Side-chain requirements of a minibinder for a YgjP-like metallopeptidase domain

A surface that combines helices with a glycine-rich loop sets a binder two chemical tasks: it must cover nonpolar side chains, and it must compensate any polar group that it withdraws from water. The site considered here is of this kind, and belongs to a YgjP-like metallopeptidase domain-containing protein from Pseudoroseomonas.

Target sequence, possibly one domain of the protein: MRQGAILVGGAAETLSAQVLDLLRDEASRRIRARVRRHAAQLGLAPRAVRLKDTRSRWGSCAPDGTLAFSWRLVMAPPWVLDHVVAHEVAHLRELNHSPRFWALLAGLNPHRASAQAWLRRHGPGLLRVG

Starting minibinder, 90 residues: MSSHGKPEYIVVYRKGNRIAVELLSKEDAERVLKEFGVEDPLKVLEAGNFIKASLDEDRQVYAFRIPKSFNAELALHLGELLADILFRRR

Backbone model:
Amino acid sequence: MRQGAILVGGAAETLSAQVLDLLRDEASRRIRARVRRHAAQLGLAPRAVRLKDTRSRWGSCAPDGTLAFSWRLVMAPPWVLDHVVAHEVAHLRELNHSPRFWALLAGLNPHRASAQAWLRRHGPGLLRVG
Amino acid sequence: MSSHGKPEYIVVYRKGNRIAVELLSKEDAERVLKEFGVEDPLKVLEAGNFIKASLDEDRQVYAFRIPKSFNAELALHLGELLADILFRRR
């Protein structure tokens, strides 16, 4: 039996290795599908899409167009996952959080305020799982 | 659910075409696992974070310990996600 992580000095937030594998595989499938959909809507393609074991952020867009996402995002509702993916895809066109960026994001995903509220409420708990 | 205690496990099971996801106390999870053929369900639950059992292809159960940082809403969502992964096709 394997655990994904061990918390020092406290109760474990550890999922089994089997569960982690299932979630990572599903995260890859769902996140990549949403990236393709949003990027196609913009007529763009990322340089690469990576899944990371980060506990500090949900997603990022590198200057070279590489998108990265925490696999933990799959444990959020689909509309929250969609928001995070749309956010990083929008960075392929707009690097700054300008009015143009927010207009672009609104065209990709209509759930910004609700998704942000959900992530504030539940995100910290999800980021500690692993 | 469970009037007997605080939910500790996400239990996902199939009985034929029916798929269910429940948040169960240890006691209630024991009863479900016994129904799916686990001889000593308490020992199994205490030993691990991931339990799989089946009577046949149509009667299968998985049980997972709820992460301590999860409230009921989040735990149920995780259970529904896992049921979708384990029992549904694309």

All structures and outcomes below are computational predictions, and none has been tested at the bench. Each mutant is made from, and compared with, the best design so far, called the reference. Its edits are carried forward only where this is stated.

1. Binder leucine 81 to alanine and leucine 82 to glutamine together bring a large predicted loss. In the reference, these neighbours on helix 3 cover a nonpolar target patch, Leu81 meeting Leu23, Val74 and Met75, and Leu82 meeting Val19 and Leu23. The mutant cannot be placed reliably on the target. Shortening one side chain and making the other polar probably removes a hydrophobic anchor, although their separate effects are unknown.

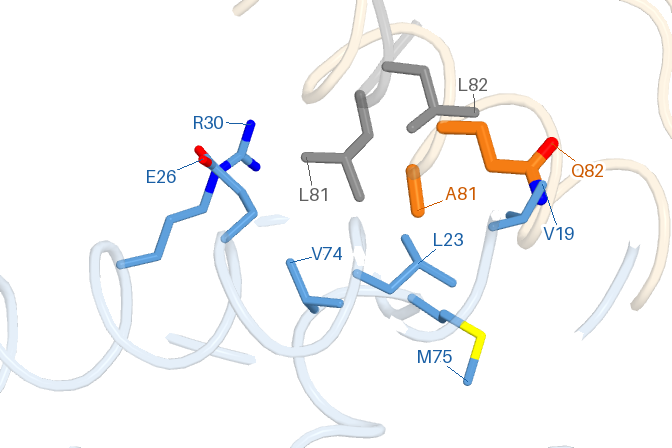
Leucine 81 to alanine and leucine 82 to glutamine, with old side chains gray, new ones orange, and target residues including Val19, Leu23, Val74 and Met75 blue. These views use one predicted model apiece and draw its polar contacts as dashes; some don't hold up in repeat predictions, and the text doesn't count them.

2. Leucine 74 to histidine, with arginine 90 to serine, is predicted to impair binding. Binder Leu74, on helix 3, lies against target Trp118, His122 and Leu126, whereas histidine offers only a hydrogen bond to His122. The binder's Pro67 and Ser69 also release target Val129 and Gly125. Loop position 90 makes no persistent contact in either form, so lost nonpolar packing at 74 is the likelier cause.

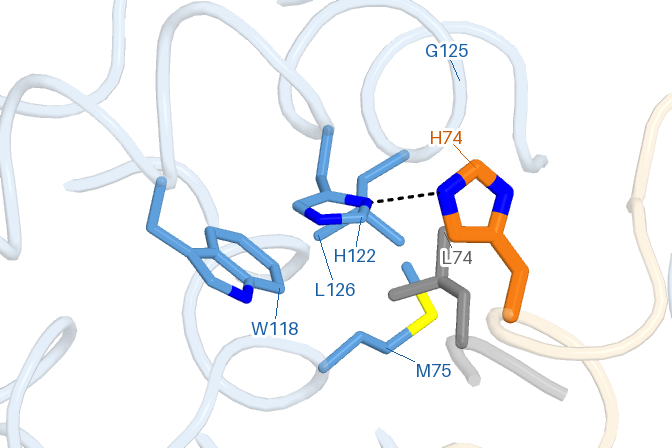
Leucine 74 to histidine, beside target Trp118, His122 and Leu126.

3. With leucine 74 to glutamate alone, the modelled interface deteriorates. Glutamate gives up the leucine's packing and merely grazes target His122, while binder Pro67 and His77 also lose contacts. A carboxylate is costly to desolvate, which plausibly makes it a poor partner for this largely nonpolar patch.

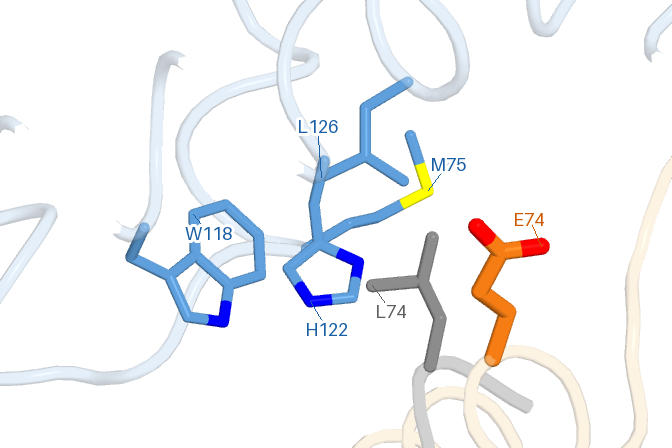
Leucine 74 to glutamate, with target Met75, Trp118, His122 and Leu126.

4. Phenylalanine 50 to leucine leaves predicted binding essentially unchanged. The ring, on binder strand 3, spans target Ser16, Gln18 and Val19, of which leucine retains only Val19. The wider aromatic contact therefore seems dispensable, as does that between binder Pro67 and target Val129, which also lapses.

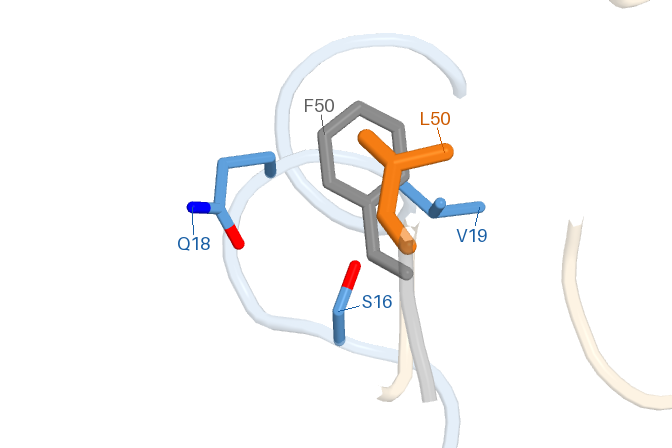
Phenylalanine 50 to leucine, near target Ser16, Gln18 and Val19.

5. Glutamate 73 to isoleucine has little effect on expected affinity. The helix 3 glutamate only brushes target Trp118 and His122. Isoleucine settles against His122 and binder Leu74 reaches target Gly125, but binder His77 loses its hydrogen bonds to the target backbone at Met75 and Ala76. These changes may offset one another.

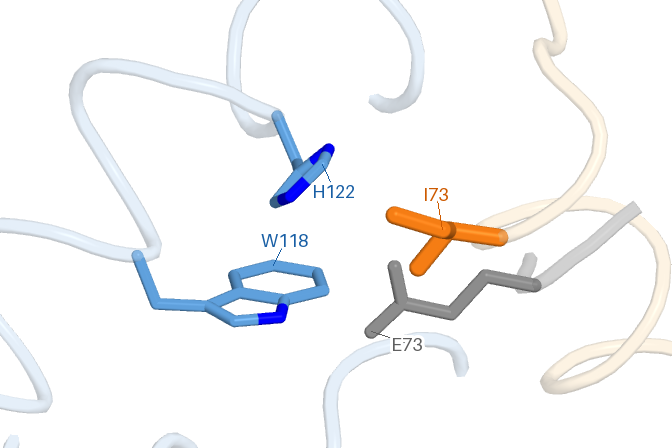
Glutamate 73 to isoleucine, beside target Trp118 and His122.

6. Phenylalanine 50 to tyrosine and proline 67 to glutamate are jointly expected to reduce affinity. Tyrosine keeps target Val19 but exchanges Ser16 and Gln18 for Gly9 and Leu15. In the binder loop, glutamate abandons the proline's contact with target Val129. Binder Lys52 gains a backbone hydrogen bond to target Leu7, yet binder Leu82 leaves Val19. Either edit could be responsible.

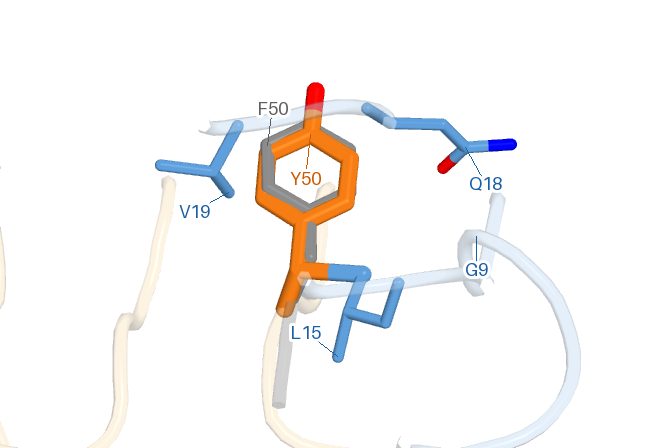
Phenylalanine 50 to tyrosine, with the old binder superposed on the new pose, near target Gly9, Leu15, Gln18 and Val19.

7. Asparagine 49 to glutamine, with leucine 78 to methionine, gives a predicted loss. At binder loop position 49, the longer amide bonds to the backbone of target Ala11 in place of Thr14. On helix 3, methionine meets target Leu15 where leucine covered Leu23 and Met75, and binder Leu74 and Leu82 also lose packing. Poorer seating of this helix is a reasonable explanation, though neither edit is tested alone.

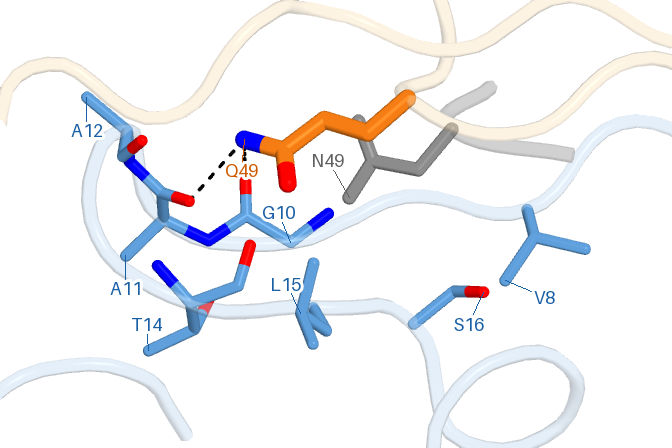
Asparagine 49 to glutamine, alongside target Gly10, Ala11 and Thr14.

8. After phenylalanine 50 to methionine and leucine 74 to phenylalanine, predicted binding is about the same. Methionine retains target Gln18 and Val19, while the new ring keeps only Leu126 among the leucine's target partners. Binder Pro67 and Ser69 disengage. Set against the histidine and glutamate mutants, this suggests that nonpolar character matters more at 74 than exact shape.

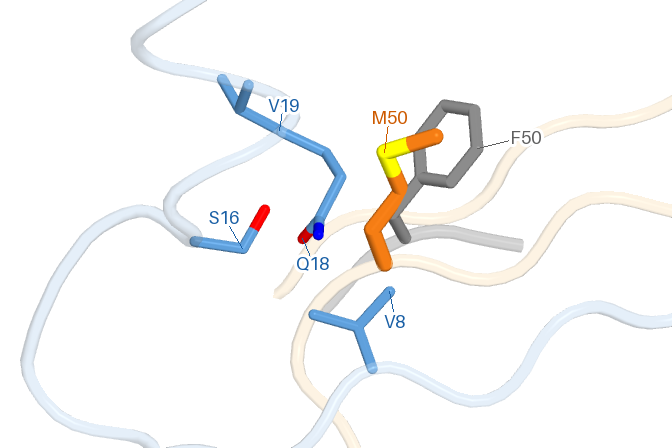
Phenylalanine 50 to methionine, with target Val8, Ser16, Gln18 and Val19.

9. Asparagine 49 to serine is predicted to be neutral. The shorter side chain loses the hydrogen bond to target Thr14 and only skims Gly9, Leu15 and Ser16. Binder His77 also sheds some contacts with target Met75 and Ala76, so neither set of interactions appears essential.

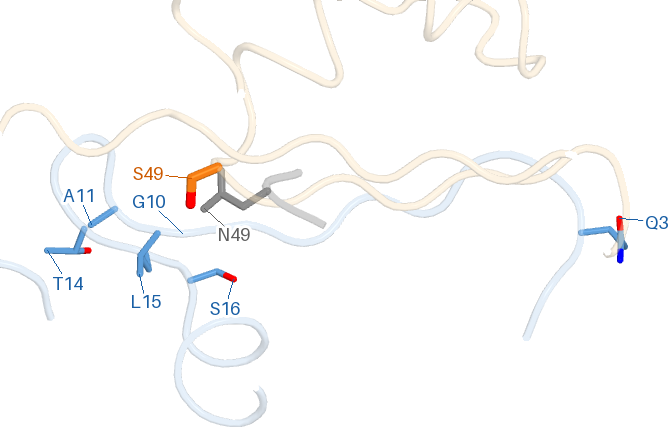
Asparagine 49 to serine, near target Thr14, Leu15 and Ser16.

10. With lysine 26 to phenylalanine and histidine 77 to asparagine, the modelled interface improves. Binder position 26, on helix 1, has no lasting target contact before or after. On helix 3, histidine bonds to the backbone of target Met75 and Ala76, whereas asparagine only just reaches target Pro77. Binder Asp84 no longer sits close to target Glu26, perhaps easing repulsion, but binder Leu82 loses target Leu23. The contacts do not readily explain the gain. Both edits enter the reference.

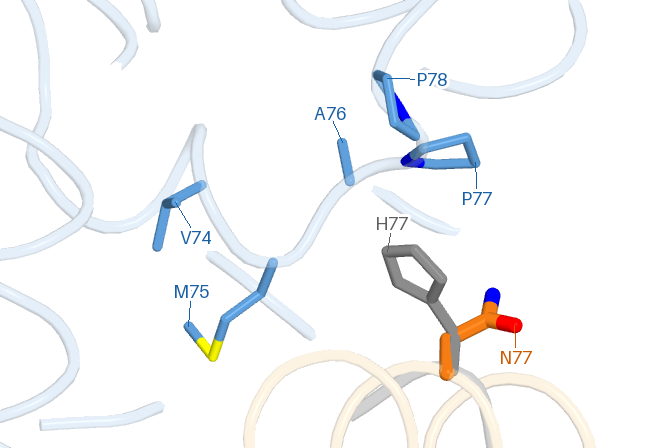
Histidine 77 to asparagine, beside target Met75, Ala76 and Pro77.

11. Glutamate 46 to glutamine and alanine 47 to arginine produce no clear predicted change. Both lie on binder helix 2, where neither original residue engages the target. Glutamine now grazes target Arg2, and the new arginine finds no stable partner. The pose shifts, with binder Ser69 gaining hydrogen bonds to target Glu13 and binder Pro67 leaving target Leu15, apparently an even exchange.

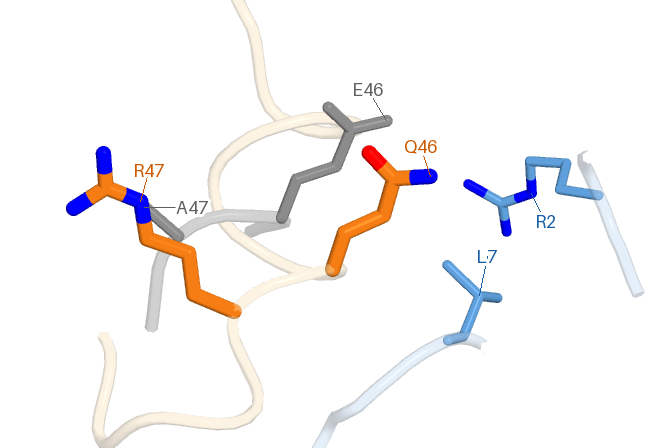
Glutamate 46 to glutamine and alanine 47 to arginine, with target Arg2 and Leu7.

12. Asparagine 49 to valine, with phenylalanine 50 to proline, leaves expected affinity much as it is. In the current reference both residues touch target Ser16, and the ring also covers Gln18 and Val19. In the shifted pose, valine rests on Gln18 and proline scarcely reaches it. A hydrogen bond from binder Glu73 to target Trp118 and a salt bridge from binder Arg88 to target Glu26 may compensate, although binder Asp84 again approaches that glutamate.

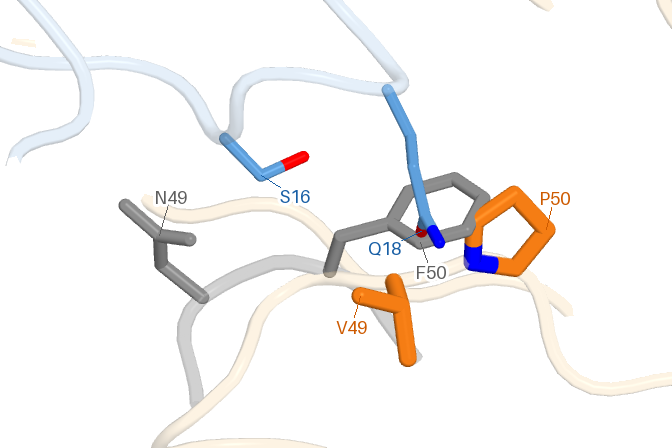
Asparagine 49 to valine and phenylalanine 50 to proline, with the old binder overlaid on the new pose, near target Ser16 and Gln18.

13. Alanine 53 to lysine and phenylalanine 64 to glutamine are predicted to improve binding. On strand 3, where alanine has no steady partner, lysine lies along target Gly4 and Ile6 and hydrogen-bonds to the Gly4 backbone. On strand 4, glutamine preserves the ring's contact with target Val19, adds Leu15, and bonds to both backbone and side chain of Ser16. Binder Phe50 and Lys52 also form main-chain hydrogen bonds with target Gly9 and Leu7. This strand-like pairing plausibly helps by satisfying the target loop's peptide groups. The edits share the credit, and both are carried forward.

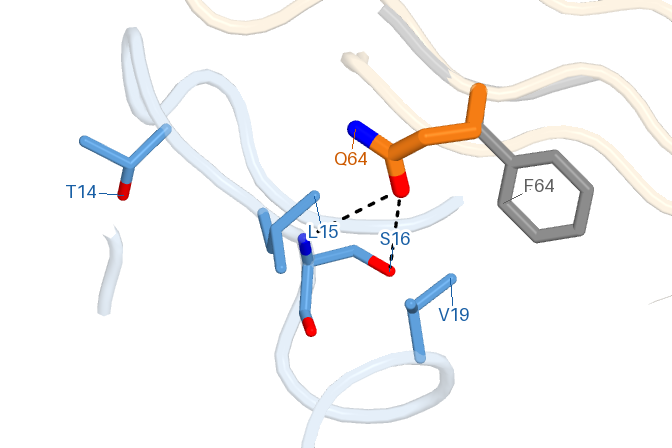
Phenylalanine 64 to glutamine, with the old binder superposed on the new pose, beside target Leu15, Ser16 and Val19.

14. Phenylalanine 70 to leucine yields a predicted gain. This binder loop residue keeps target Val129 but relinquishes Leu126, and nearby Pro67 and Ser69 also lose some packing. Elsewhere, binder Asn49 bonds to the backbone of target Gly10, while binder Arg65 and Leu82 meet target Ala12 and Val19, respectively. The smaller side chain may allow the rest of the binder to settle more closely. This mutant becomes the reference.

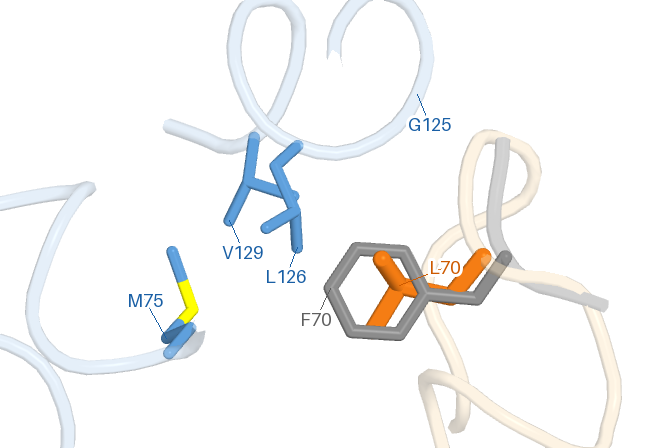
Phenylalanine 70 to leucine, near target Gly125, Leu126 and Val129.

15. With serine 54 to histidine and isoleucine 85 to phenylalanine, predicted binding is sharply reduced. Strand 3 position 54 loses its main-chain bond to target Gly4 and touches Met1 instead. On helix 3, phenylalanine adds target Leu23 to the isoleucine's partners, Leu22 and Glu26. Despite some other new contacts, binder Val38 separates from target Ile6, and binder Asn49 loses its main-chain pairing with target Gly10. Either bulkier residue could be disturbing the fit along the target loop.

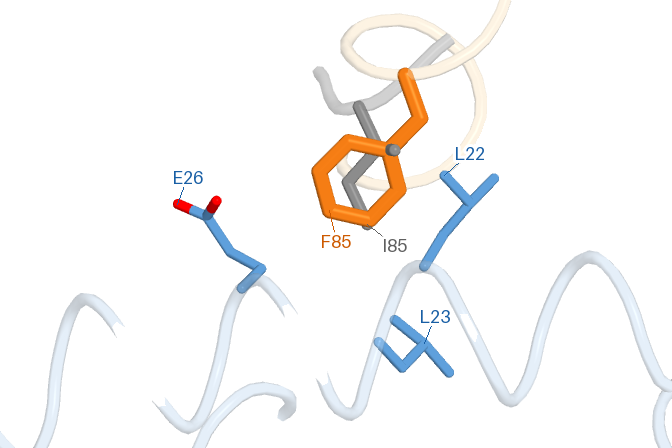
Isoleucine 85 to phenylalanine, with target Leu22, Leu23 and Glu26.

16. Lysine 53 to tyrosine, with serine 54 to aspartate, is expected to reduce affinity. Tyrosine preserves the lysine's contacts and adds target Ala5, but the main-chain partner of position 54 moves from target Gly4 to Ala5. Binder Asn49 trades a bond to target Gly10 for one to Gly9, and binder Phe50 and Leu82 lose target Leu7 and Val19. The loop may thus be aligned less favorably against strand 3.

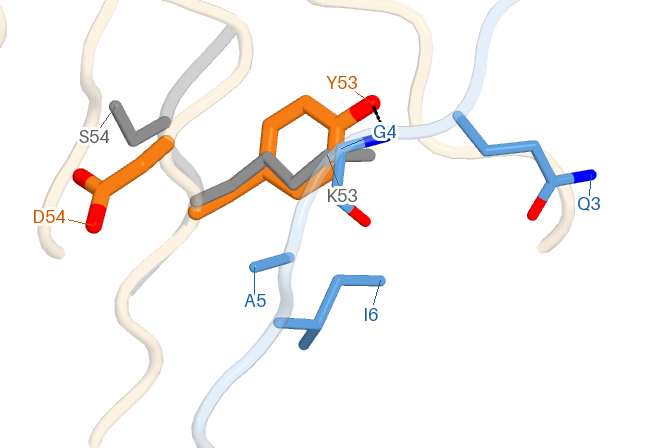
Lysine 53 to tyrosine and serine 54 to aspartate, alongside target Gln3, Gly4, Ala5 and Ile6.

17. On changing leucine 55 to asparagine and serine 69 to alanine, the modelled interface deteriorates. Strand 3 position 55 loses its backbone hydrogen bond to target Gln3. In the binder loop, alanine still touches target Gly125 but lacks the hydroxyl that bonds to its backbone. The pose shifts, restoring binder Pro67 to target Val129 while parting binder Val38 and Asn49 from their contacts with target Ile6 and Gly10. Lost hydrogen bonding at either edited site could contribute.

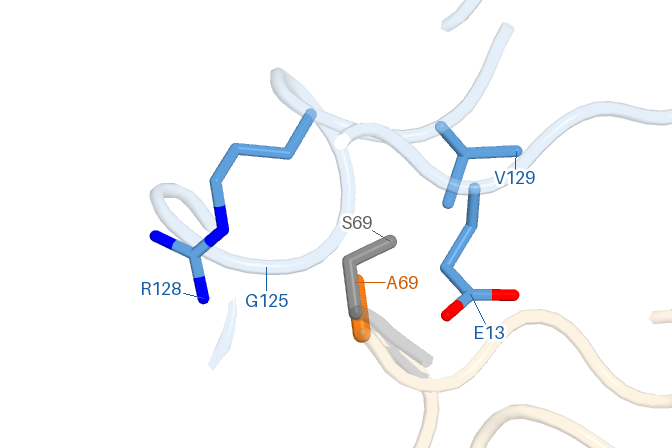
Serine 69 to alanine, near target Glu13, Gly125, Arg128 and Val129.

The best design overall is mutant 14, whose confidently modelled interface represents a large predicted gain over the start. It carries lysine 26 to phenylalanine, alanine 53 to lysine, phenylalanine 64 to glutamine, phenylalanine 70 to leucine and histidine 77 to asparagine.

Final sequence: MSSHGKPEYIVVYRKGNRIAVELLSFEDAERVLKEFGVEDPLKVLEAGNFIKKSLDEDRQVYAQRIPKSLNAELALNLGELLADILFRRR

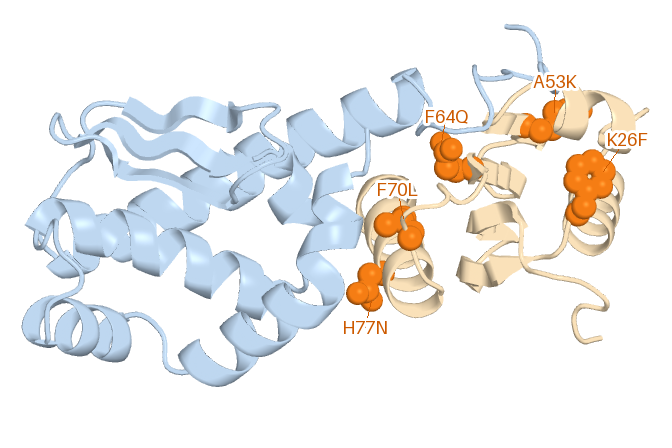
The whole final complex, with the target pale blue, the binder pale orange and side chains that differ from the start as orange spheres.

Against the target helices, the predictions favor a nonpolar face on binder helix 3. Leucines at 78, 81 and 82 and isoleucine at 85 cover target Val19, Leu22, Leu23, Val74 and Met75, while binder Leu74 meets target Trp118, His122 and Leu126. Phenylalanine appears tolerable at binder position 74, and leucine is preferred to phenylalanine at loop position 70.

Along the target's glycine-rich loop, they favor hydrogen bonding: main-chain pairing from binder residues 49, 50, 52 and 54, supported by the combination of Lys53 and Gln64. The side chains at 49 and 50 accept several replacements, at least before this pairing forms. Binder Phe26 and Asn77 are also favored as a pair, for reasons that remain unclear.

The predictions argue against glutamate, and probably histidine, at binder position 74, and most strongly against trimming Leu81 while making Leu82 polar, or enlarging Ser54 and Ile85 together. On the weaker evidence of other paired edits, they also favor retaining Leu55, Pro67, Ser69 and Leu78, and avoiding edits that add local contact at the expense of backbone pairing with the target loop.